# Substitutions in a minibinder against a PilZ domain-containing protein

The target, a PilZ domain-containing protein from Oxalobacteraceae: MTALAFLKSTVVERKFPRYIFRRRAVMTVGSTTIHVKTLDVSEHGFGVVAGEPVKIGKTCSLALNGLVGERIIQQVFSCEIVYCILVGVDGFRIGLNIHNAVVDSPKQRLQKIIANCSPSFA

The starting binder, 91 residues long: GEDEEERRRRRRRIEMAISIELEEDEDEDGNRVTDVSLYQEYYFSDEDEVARYSRSGRMRIYRSDRRGMRFLRLLRAWMRVLLEQEREARQ

Folding the sequences together gives this model.
């Protein structure tokens, strides 16, 4: 018997477009570290998928790792968890909005990520 | 006077209705099953997004169903988090 035979369609209205962005990342919520994969990015944050649920409304950090020469350079964003939806055996789709900050220019760093992405369909 | 920051928090308008019901049972041949009823509906809005999500259904999961058993583990983990969050909200 299939465990995931049910779905209802959802209409989502967004003020800002979303772009395909698939990268391994680490989300930290309080003292808990969760490995996630990003699905998309927008001017306000990230959509990710995780194998663990999280509490909506909590603050978290999202770390994206990359190699530059011999060093791993992390991009870290302070975020708020906006939703957590069970989507099936793939786990939870989690919406993250980045917090604005004067230090380290998180919006500018996010814009640079978006500049090299393809638009997300549907 | 009014607390402006508290009004901003209330304007987030994150509304969730989630009901998860698990019942351990056996089928007519004695195979162990878990009967699942899941209802989840989300409505949230903030300054930049309005979204509504709905995923609901009923299913019977057998121990031999590897994908189903993985789904059950996720459901049980989620139930634990939701109960903890509800308990925190009542403090």
């Amino acid at each position: 018997m299939t465990a995931l035979a049910f779905l209802k369609s959802t209409v989502v209205e967004r003020k800002f477009p979303r772009y395909i962005f698939r990268r391994r990342a680490v989300m930290t919520v309080g003292s808990t570290t969760i490995h996630v994969k990003t699905l998309d990015v927008s001017e306000h944050g990230f959509g990710v998928v995780a194998g663990e649920p999280v509490k909506i409304g909590k603050t978290c950090s999202l770390a994206l790792n990359g190699l530059v020469g011999e060093r791993i350079i992390q991009q870290v964003f302070s975020c708020e968890i906006v939703y957590c939806i069970l989507v099936g055996v793939d786990g939870f789709r989690i919406g993250l909005n980045i917090h604005n900050a004067v230090v380290d220019s998180p919006k500018q760093r996010l814009q640079k990520i978006i500049a090299n992405c393809s638009p997300s369909f549907a | 006077g009014e607390d402006e920051e508290e009004r901003r928090r209330r304007r987030r308008r994150i509304e969730m209705a989630i009901s998860i019901e698990l019942e351990e049972d056996e089928d007519e041949d004695g195979n162990r099953v878990t009967d699942v009823s899941l209802y989840q509906e989300y409505y949230f809005s903030d300054e930049d997004e309005v979204a509504r999500y709905s995923r609901s259904g009923r299913m019977r999961i057998y121990r031999s169903d590897r994908r189903g058993m993985r789904f059950l583990r996720l459901l049980r983990a989620w139930m634990r988090v939701l109960l903890e969050q509800e308990r925190e909200a009542r403090q």

The binder's third strand runs along the target's N-terminal segment, around Thr10 to Lys15. Its second strand meets target Val82 to Leu86, and its second helix covers a largely nonpolar patch formed by target Pro53, Leu86, Val89 and Phe92. All structures and outcomes here come from prediction, not experiment. Each step makes substitutions in the parent, the best binder so far.

Step 1. A51I and R52Q sit in the third strand, where Ala51 packs against target Val12 and Arg52 only grazes target Thr10 to Val12. Taking the two together, predicted binding improves. Ile51 keeps Val12 and reaches target Tyr83, while Gln52 forms a backbone hydrogen bond with target Val11. A larger nonpolar side chain and better strand pairing could both contribute. This variant becomes the parent.

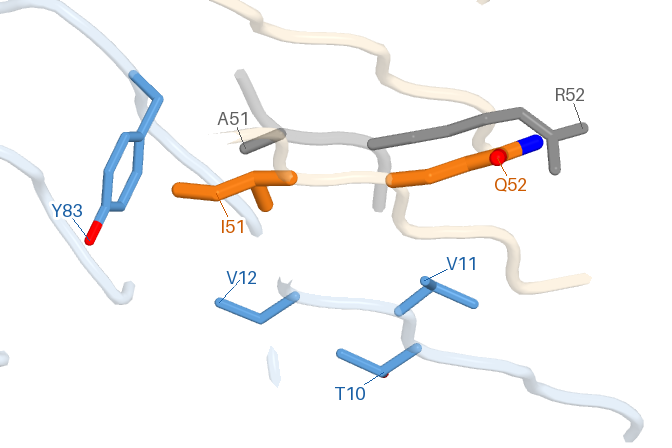
R52Q and A51I near target Thr10, Val11, Val12 and Tyr83, with old side chains gray, new ones orange and target residues blue. In every panel, a dashed line is a polar contact in that particular model; some don't hold up in repeat predictions, and the text doesn't count them.

Step 2. D48E changes a loop residue touching target Lys15, Phe16 and His44. F71M and L74Y change helix residues lying on target Leu86 and Val89. For this variant, the predicted affinity improves. Glu48 and Met71 keep their predecessors' contacts, and Tyr74 adds a hydrogen bond to the backbone of target Val89. That bond is a plausible source of the gain, though it is not tested alone. All three are carried forward.

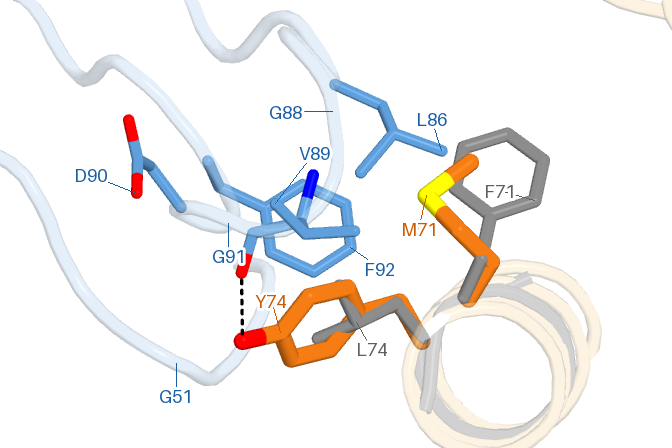
L74Y and F71M beside target Gly51, Leu86, Val89 and Phe92.

Step 3. Q52R, Y53I and R58D alter the third strand, and W78Y the second helix. Gln52 pairs with target Val11, Tyr53 packs on target Thr10 and Ile85, Arg58 pairs with target Leu4 and Ala5, and Trp78 covers target Pro53, Leu86 and Phe92. Modelled binding goes up against the parent. The binder shifts: Arg52 pairs with target Glu13, Ile53 packs among target Val12, Tyr83 and Ile85, and Asp58 makes little contact. Tyr78 keeps Leu86 and Phe92 and hydrogen-bonds to the backbone of target Cys84. The new strand alignment and this polar anchor may share the credit. This is the new parent.

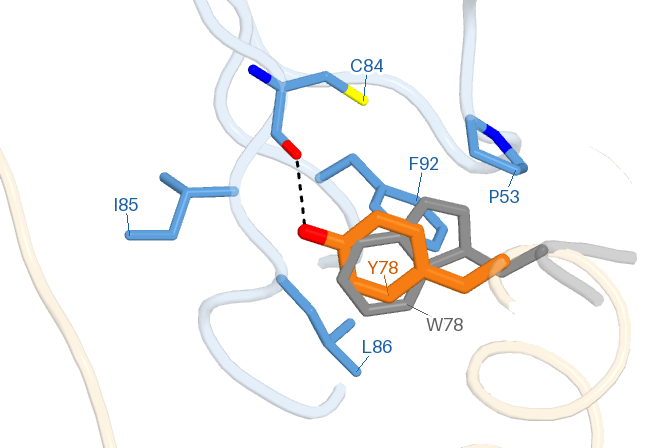
W78Y among target Pro53, Cys84, Leu86 and Phe92.

Step 4. R12M removes a loop salt bridge to target Glu80, S56L changes a strand residue paired with target Lys8, and L75S shrinks a helix contact with target Leu86. For predicted binding, the set is very harmful. No reliable pose emerges, so the likely costs, a lost charge pair and lost nonpolar packing, cannot be separated. The parent stays.

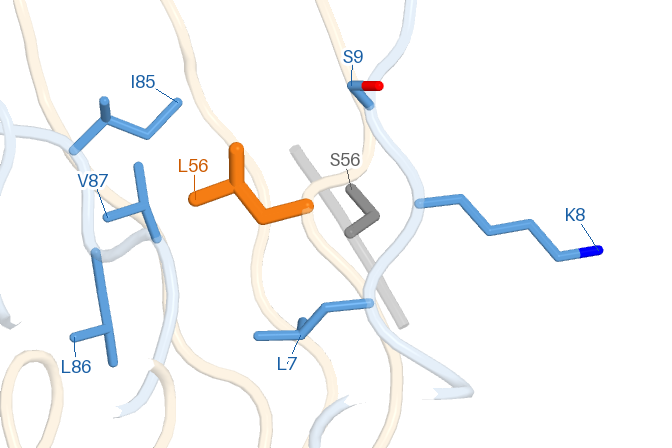
S56L laid onto the parent's pose, near target Leu7, Lys8 and Ser9.

Step 5. F44H, E47I, R55M and L75V come together. Phe44 packs on target Val82, Glu47 brushes target Lys15, and Leu75 touches target Leu86. Arg55 lies on target Ile85 and Val87 and hydrogen-bonds to the Val87 backbone. Predicted affinity stands below the parent's. In a shifted pose, His44 moves to target Tyr83, Met55 moves to target Phe6, and Ile47 and Val75 make little contact. Methionine cannot replace arginine's side-chain hydrogen bond, which may explain part of the loss. None is kept.

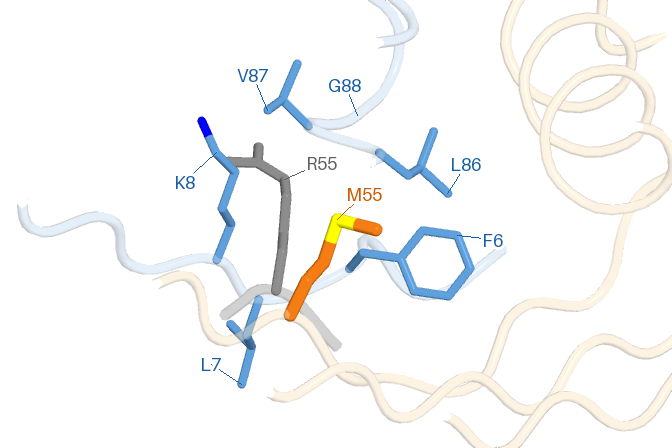
R55M near target Phe6, Leu86 and Val87, with the parent laid onto the new pose.

Step 6. F44Y, D58N and Y78N replace residues that respectively pack on target Val82, graze target Phe6 and span target Cys84, Leu86 and Phe92. With these in place, predicted binding worsens sharply, and the model finds no dependable pose. Asparagine is probably too small to do the work of the Tyr78 ring, although the other substitutions may matter too. The parent is retained.

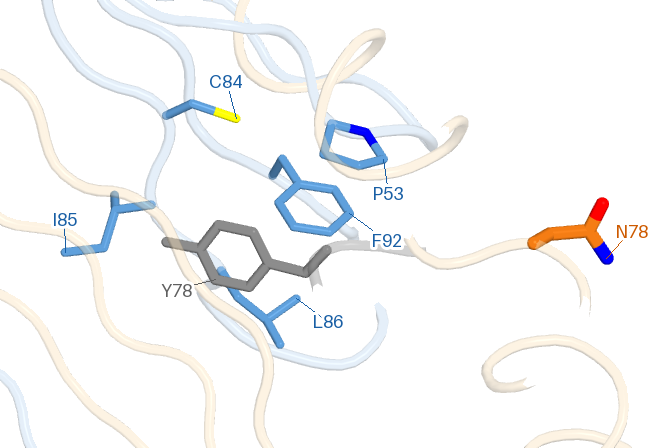
Y78N laid onto the parent's pose, near target Cys84, Leu86 and Phe92.

Step 7. E5R changes a first-helix residue with no stable target contact, and R70M a second-helix residue resting on target Val89. The variant's computed affinity declines. Arg5 grazes target Asn100 and Met70 still meets Val89, while binder Ile14 and Gln40 lose packing elsewhere. The local contacts do not explain the decline. Both are dropped.

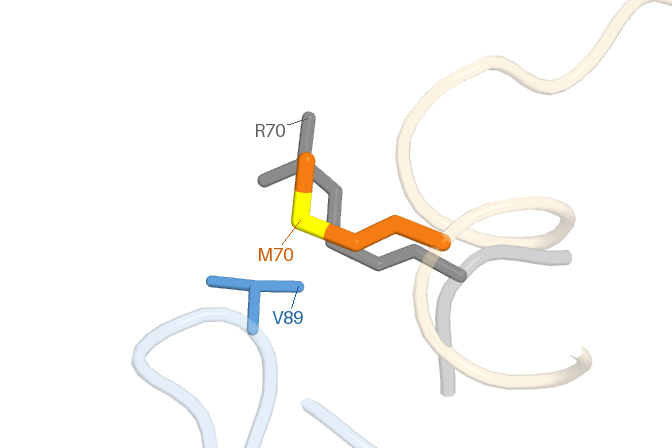
R70M beside target Val89.

Step 8. E48I replaces a loop residue that now hydrogen-bonds to target His44 and forms a salt bridge with target Lys107. M59L and R67D change residues touching target Ala3 and Leu7, and target Val89, respectively. Predicted binding is down against the parent. The pose shifts, Leu59 loses Leu7, and Asp67 stays on Val89. Ile48 packs on target Phe16 and His44 but makes neither side-chain polar contact, suggesting that this spot favors an acid. The parent is unchanged.

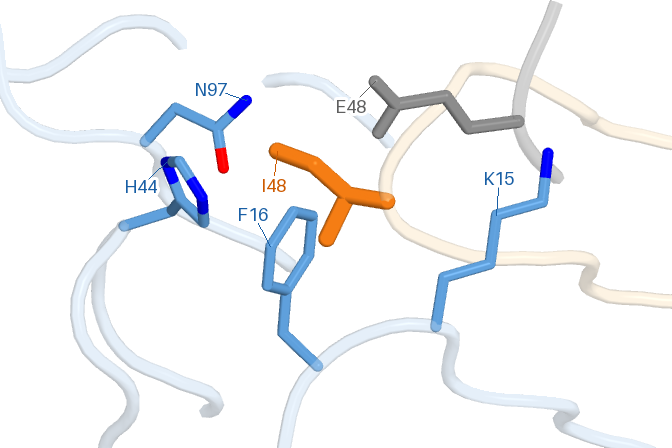
E48I near target Lys15, Phe16 and His44, with the parent laid onto the new pose.

Step 9. E49G and S54T change a lightly contacting loop residue and a strand residue paired with target Thr10. M71F and Y74L restore the starting helix residues over target Leu86 and Val89. The combination is harmful to modelled binding. Gly49 hardly touches the target, Thr54 loses the pairing, and Phe71 trades target Val89 for Leu4. Leu74 covers less and lacks the hydrogen bond to Val89. This fits step 2, though weaker strand pairing could also be responsible. The variant is set aside.

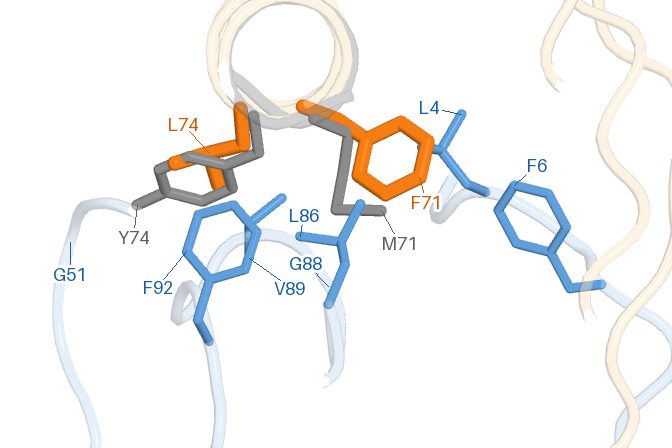
Y74L and M71F near target Leu4, Leu86, Val89 and Phe92.

Step 10. E48D shortens the acid that meets target His44 and Lys107, V50I enlarges a strand residue paired with target Lys15, and R55Q replaces the arginine on target Ile85 and Val87. Expected affinity falls below the parent's. The binder shifts, and Ile50 pairs with target Glu13. Asp48 keeps His44 but loses Lys107, and Gln55 leaves Val87 for target Leu7. Both shorter side chains may lack the necessary reach. The parent stays.

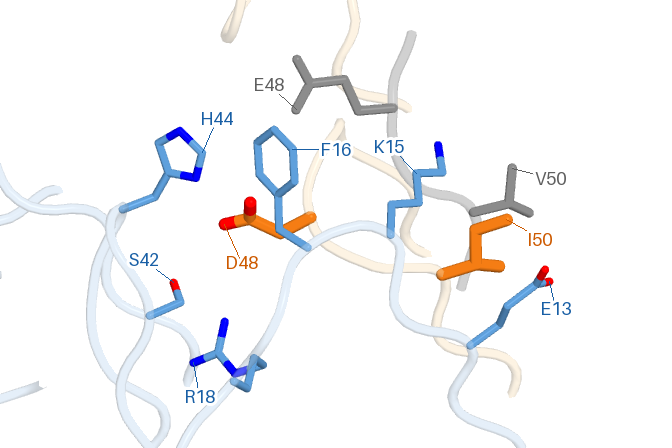
E48D and V50I near target Glu13, Lys15, Phe16 and His44, with the parent laid onto the new pose.

Step 11. I51A trims the side chain on target Tyr83, while R55Q again replaces the arginine at target Val87. Here predicted binding worsens greatly, with no trustworthy pose. Since Gln55 allows a pose in step 10, losing the Ile51 packing may compound the damage, although the accompanying substitutions differ. Neither is kept.

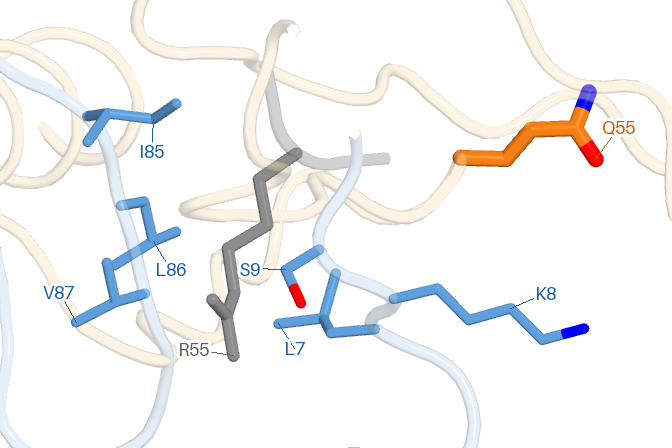
R55Q laid onto the parent's pose, near target Ile85, Leu86 and Val87.

Step 12. E49F puts a ring at a loosely contacting loop position, R55K changes the base at target Val87, and E88D shortens the helix acid paired with target Lys55 and Lys58. The predicted affinity declines steeply, and the binder cannot be placed with confidence. R55K and E88D preserve charge, so geometry may matter, but the bulky Phe49 could equally be responsible. The parent is retained.

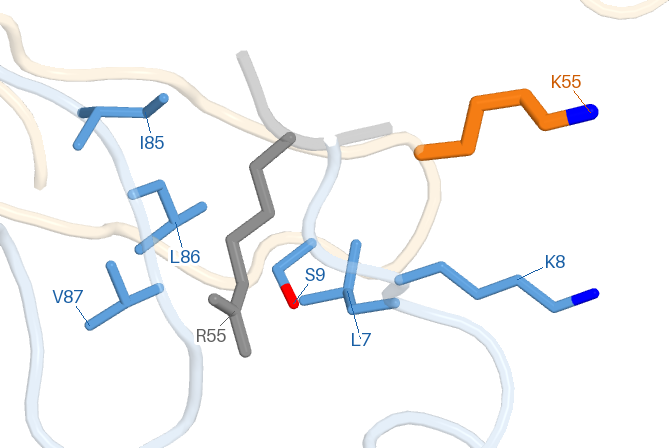
R55K laid onto the parent's pose, near target Ile85, Leu86 and Val87.

Step 13. F44Y adds a hydroxyl to the ring on target Val82. L75Q and Y78R replace helix residues that both pack on target Leu86. Modelled binding is far down against the parent, without a settled pose. Polar and charged groups probably suit this nonpolar patch poorly, though F44Y is shared with step 6 and remains a suspect. All are discarded.

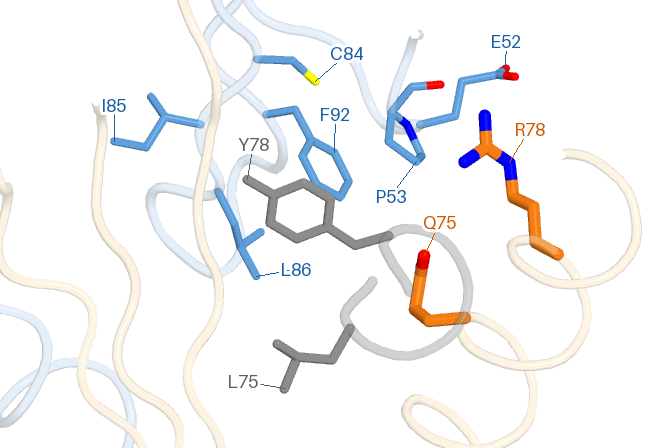
Y78R and L75Q laid onto the parent's pose, near target Cys84, Leu86 and Phe92.

Step 14. Q40R changes a second-strand residue that packs on target Ile85 and Leu86 and hydrogen-bonds to the Leu86 backbone. R70N and A77P change helix residues on target Val89 and Pro53. For predicted binding, these are severely harmful, and no credible pose results. Proline may disrupt the helix, and arginine may crowd the space Gln40 occupies. The parent stays.

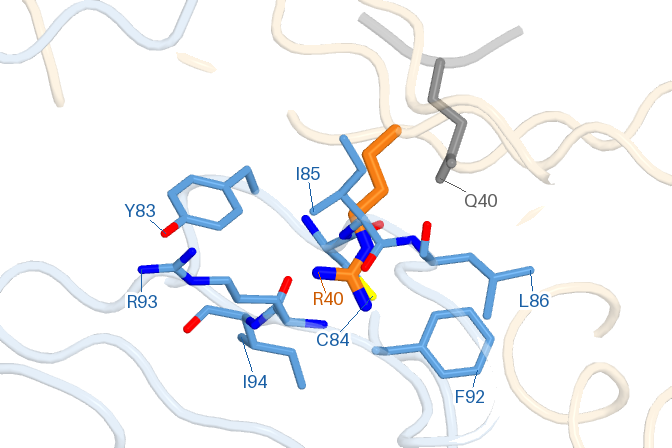
Q40R laid onto the parent's pose, near target Cys84, Ile85 and Leu86.

Step 15. I53Y and S54F put rings into the third strand, where Ile53 packs on target Val12, Tyr83 and Ile85 and Ser54 pairs with target Thr10. R70I changes a contact with target Val89. Computed affinity stands far below the parent's, and the pose is uncertain. Tyr53 is accommodated in earlier designs, so any crowding probably depends on the shifted alignment or on Phe54. None is carried forward.

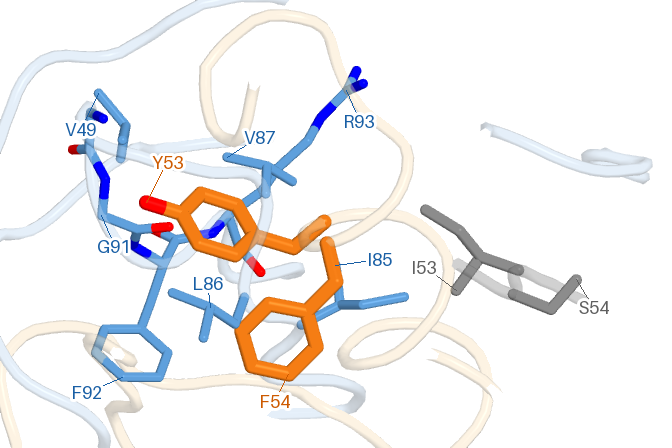
I53Y and S54F laid onto the parent's pose, near target Ile85, Leu86 and Val87.

Step 16. S54R, D58R and M59F alter the third strand, where Ser54 pairs with target Thr10, Asp58 grazes target Phe6 and Met59 touches target Ala3 and Leu7. Together they worsen predicted binding. Arg54 loses the pairing, Arg58 has no lasting contact, and Phe59 meets target Met1, Ala3 and Phe6. Disturbed strand pairing is a plausible cause, as in step 9. The parent is unchanged.

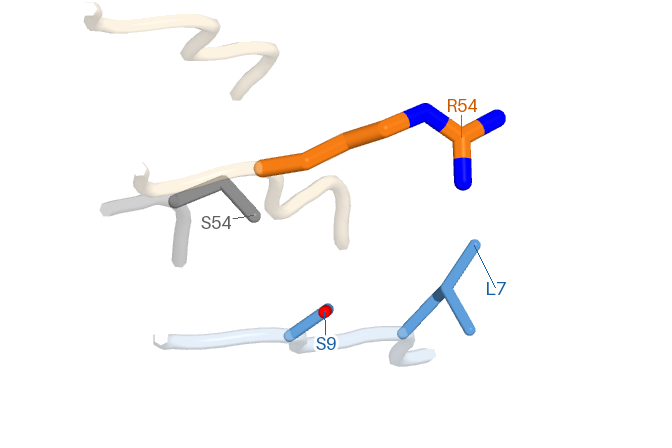
S54R near target Leu7 and Ser9, with the parent laid onto the new pose.

Step 17. R8D changes a first-helix residue without stable target contact. I51N and I53L replace the two isoleucines on target Tyr83. The variant's expected affinity drops a long way. The pose shifts, Asp8 and Asn51 make no steady contact, Leu53 only brushes target Ile85, and binder Tyr42 also loses Tyr83. The nonpolar cluster seems to depend on side-chain shape as well as hydrophobicity. The variant is discarded.

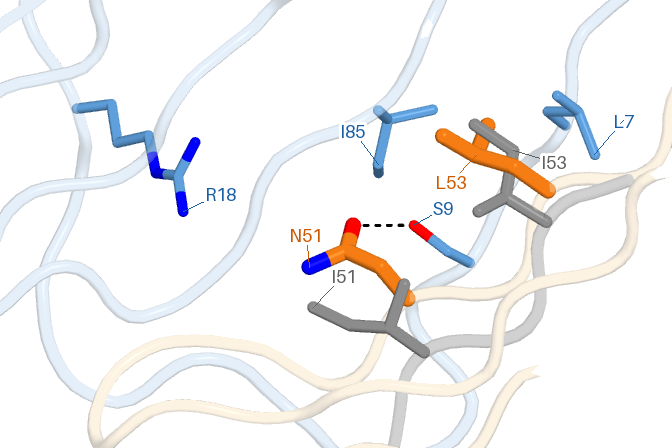
I53L and I51N near target Leu7, Ser9 and Ile85, with the parent laid onto the new pose.

Step 18. S54R replaces the serine paired with target Thr10, and Y74R the ring spanning target Gly51, Leu86, Val89 and Phe92. Predicted binding is far down against the parent. In a shifted pose, Arg54 pairs with target Ser9. Arg74 hydrogen-bonds to the Gly51 and Val89 backbones but no longer packs on Leu86 or Val89, suggesting that hydrogen bonds do not replace nonpolar cover here. The parent stays.

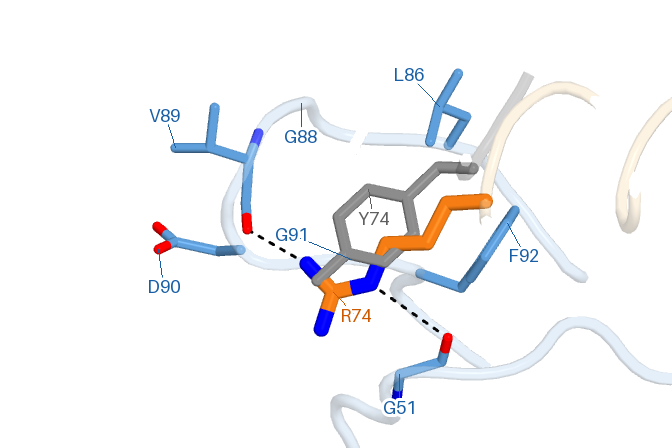
Y74R among target Gly51, Leu86, Val89 and Phe92.

The best design overall is the one from step 3. It carries D48E, A51I, Y53I, R58D, F71M, L74Y and W78Y, with position 52 back to arginine. Its interface is confidently modelled, and its predicted binding is far better than the start's.

Its sequence: GEDEEERRRRRRRIEMAISIELEEDEDEDGNRVTDVSLYQEYYFSDEEEVIRISRSGDMRIYRSDRRGMRMLRYLRAYMRVLLEQEREARQ

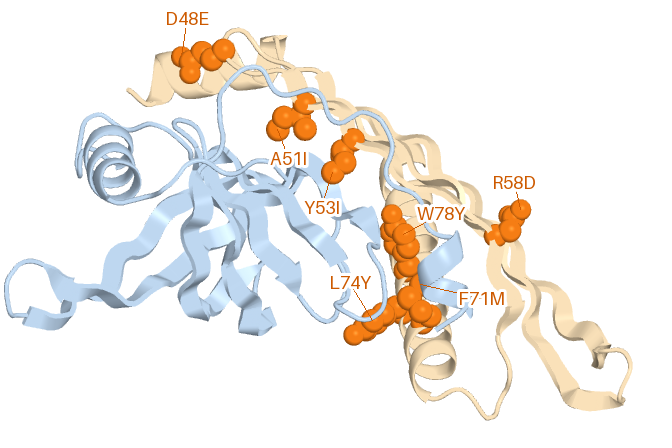
The final complex, with the target pale blue, the binder pale orange and side chains that differ from the start as orange spheres.

Because substitutions always come in groups, preferences at single positions are inferences. Over target Leu86, Val89 and Phe92, the predictions favor nonpolar cover from binder Met71, Leu75, Tyr74 and Tyr78, with the tyrosines also hydrogen-bonding to the target backbone. At target Val12, Tyr83 and Ile85, they favor branched, nonpolar Ile51 and Ile53, supported by binder Gln40, Tyr42 and Phe44 along the second strand.

The favored design pairs its third strand with target Lys8 to Lys15, keeps serine at binder position 54, and uses Arg55 to reach the backbone of target Val87. Around the rim, long charged side chains find partners: binder Glu48 with target Lys107, binder Arg12 with target Glu80, and binder Glu84 and Glu88 with target Lys55. The predictions argue against small or strongly polar replacements in the nonpolar patches, larger residues at binder position 54, replacing Arg55, shortening the rim acids, and proline in the second helix.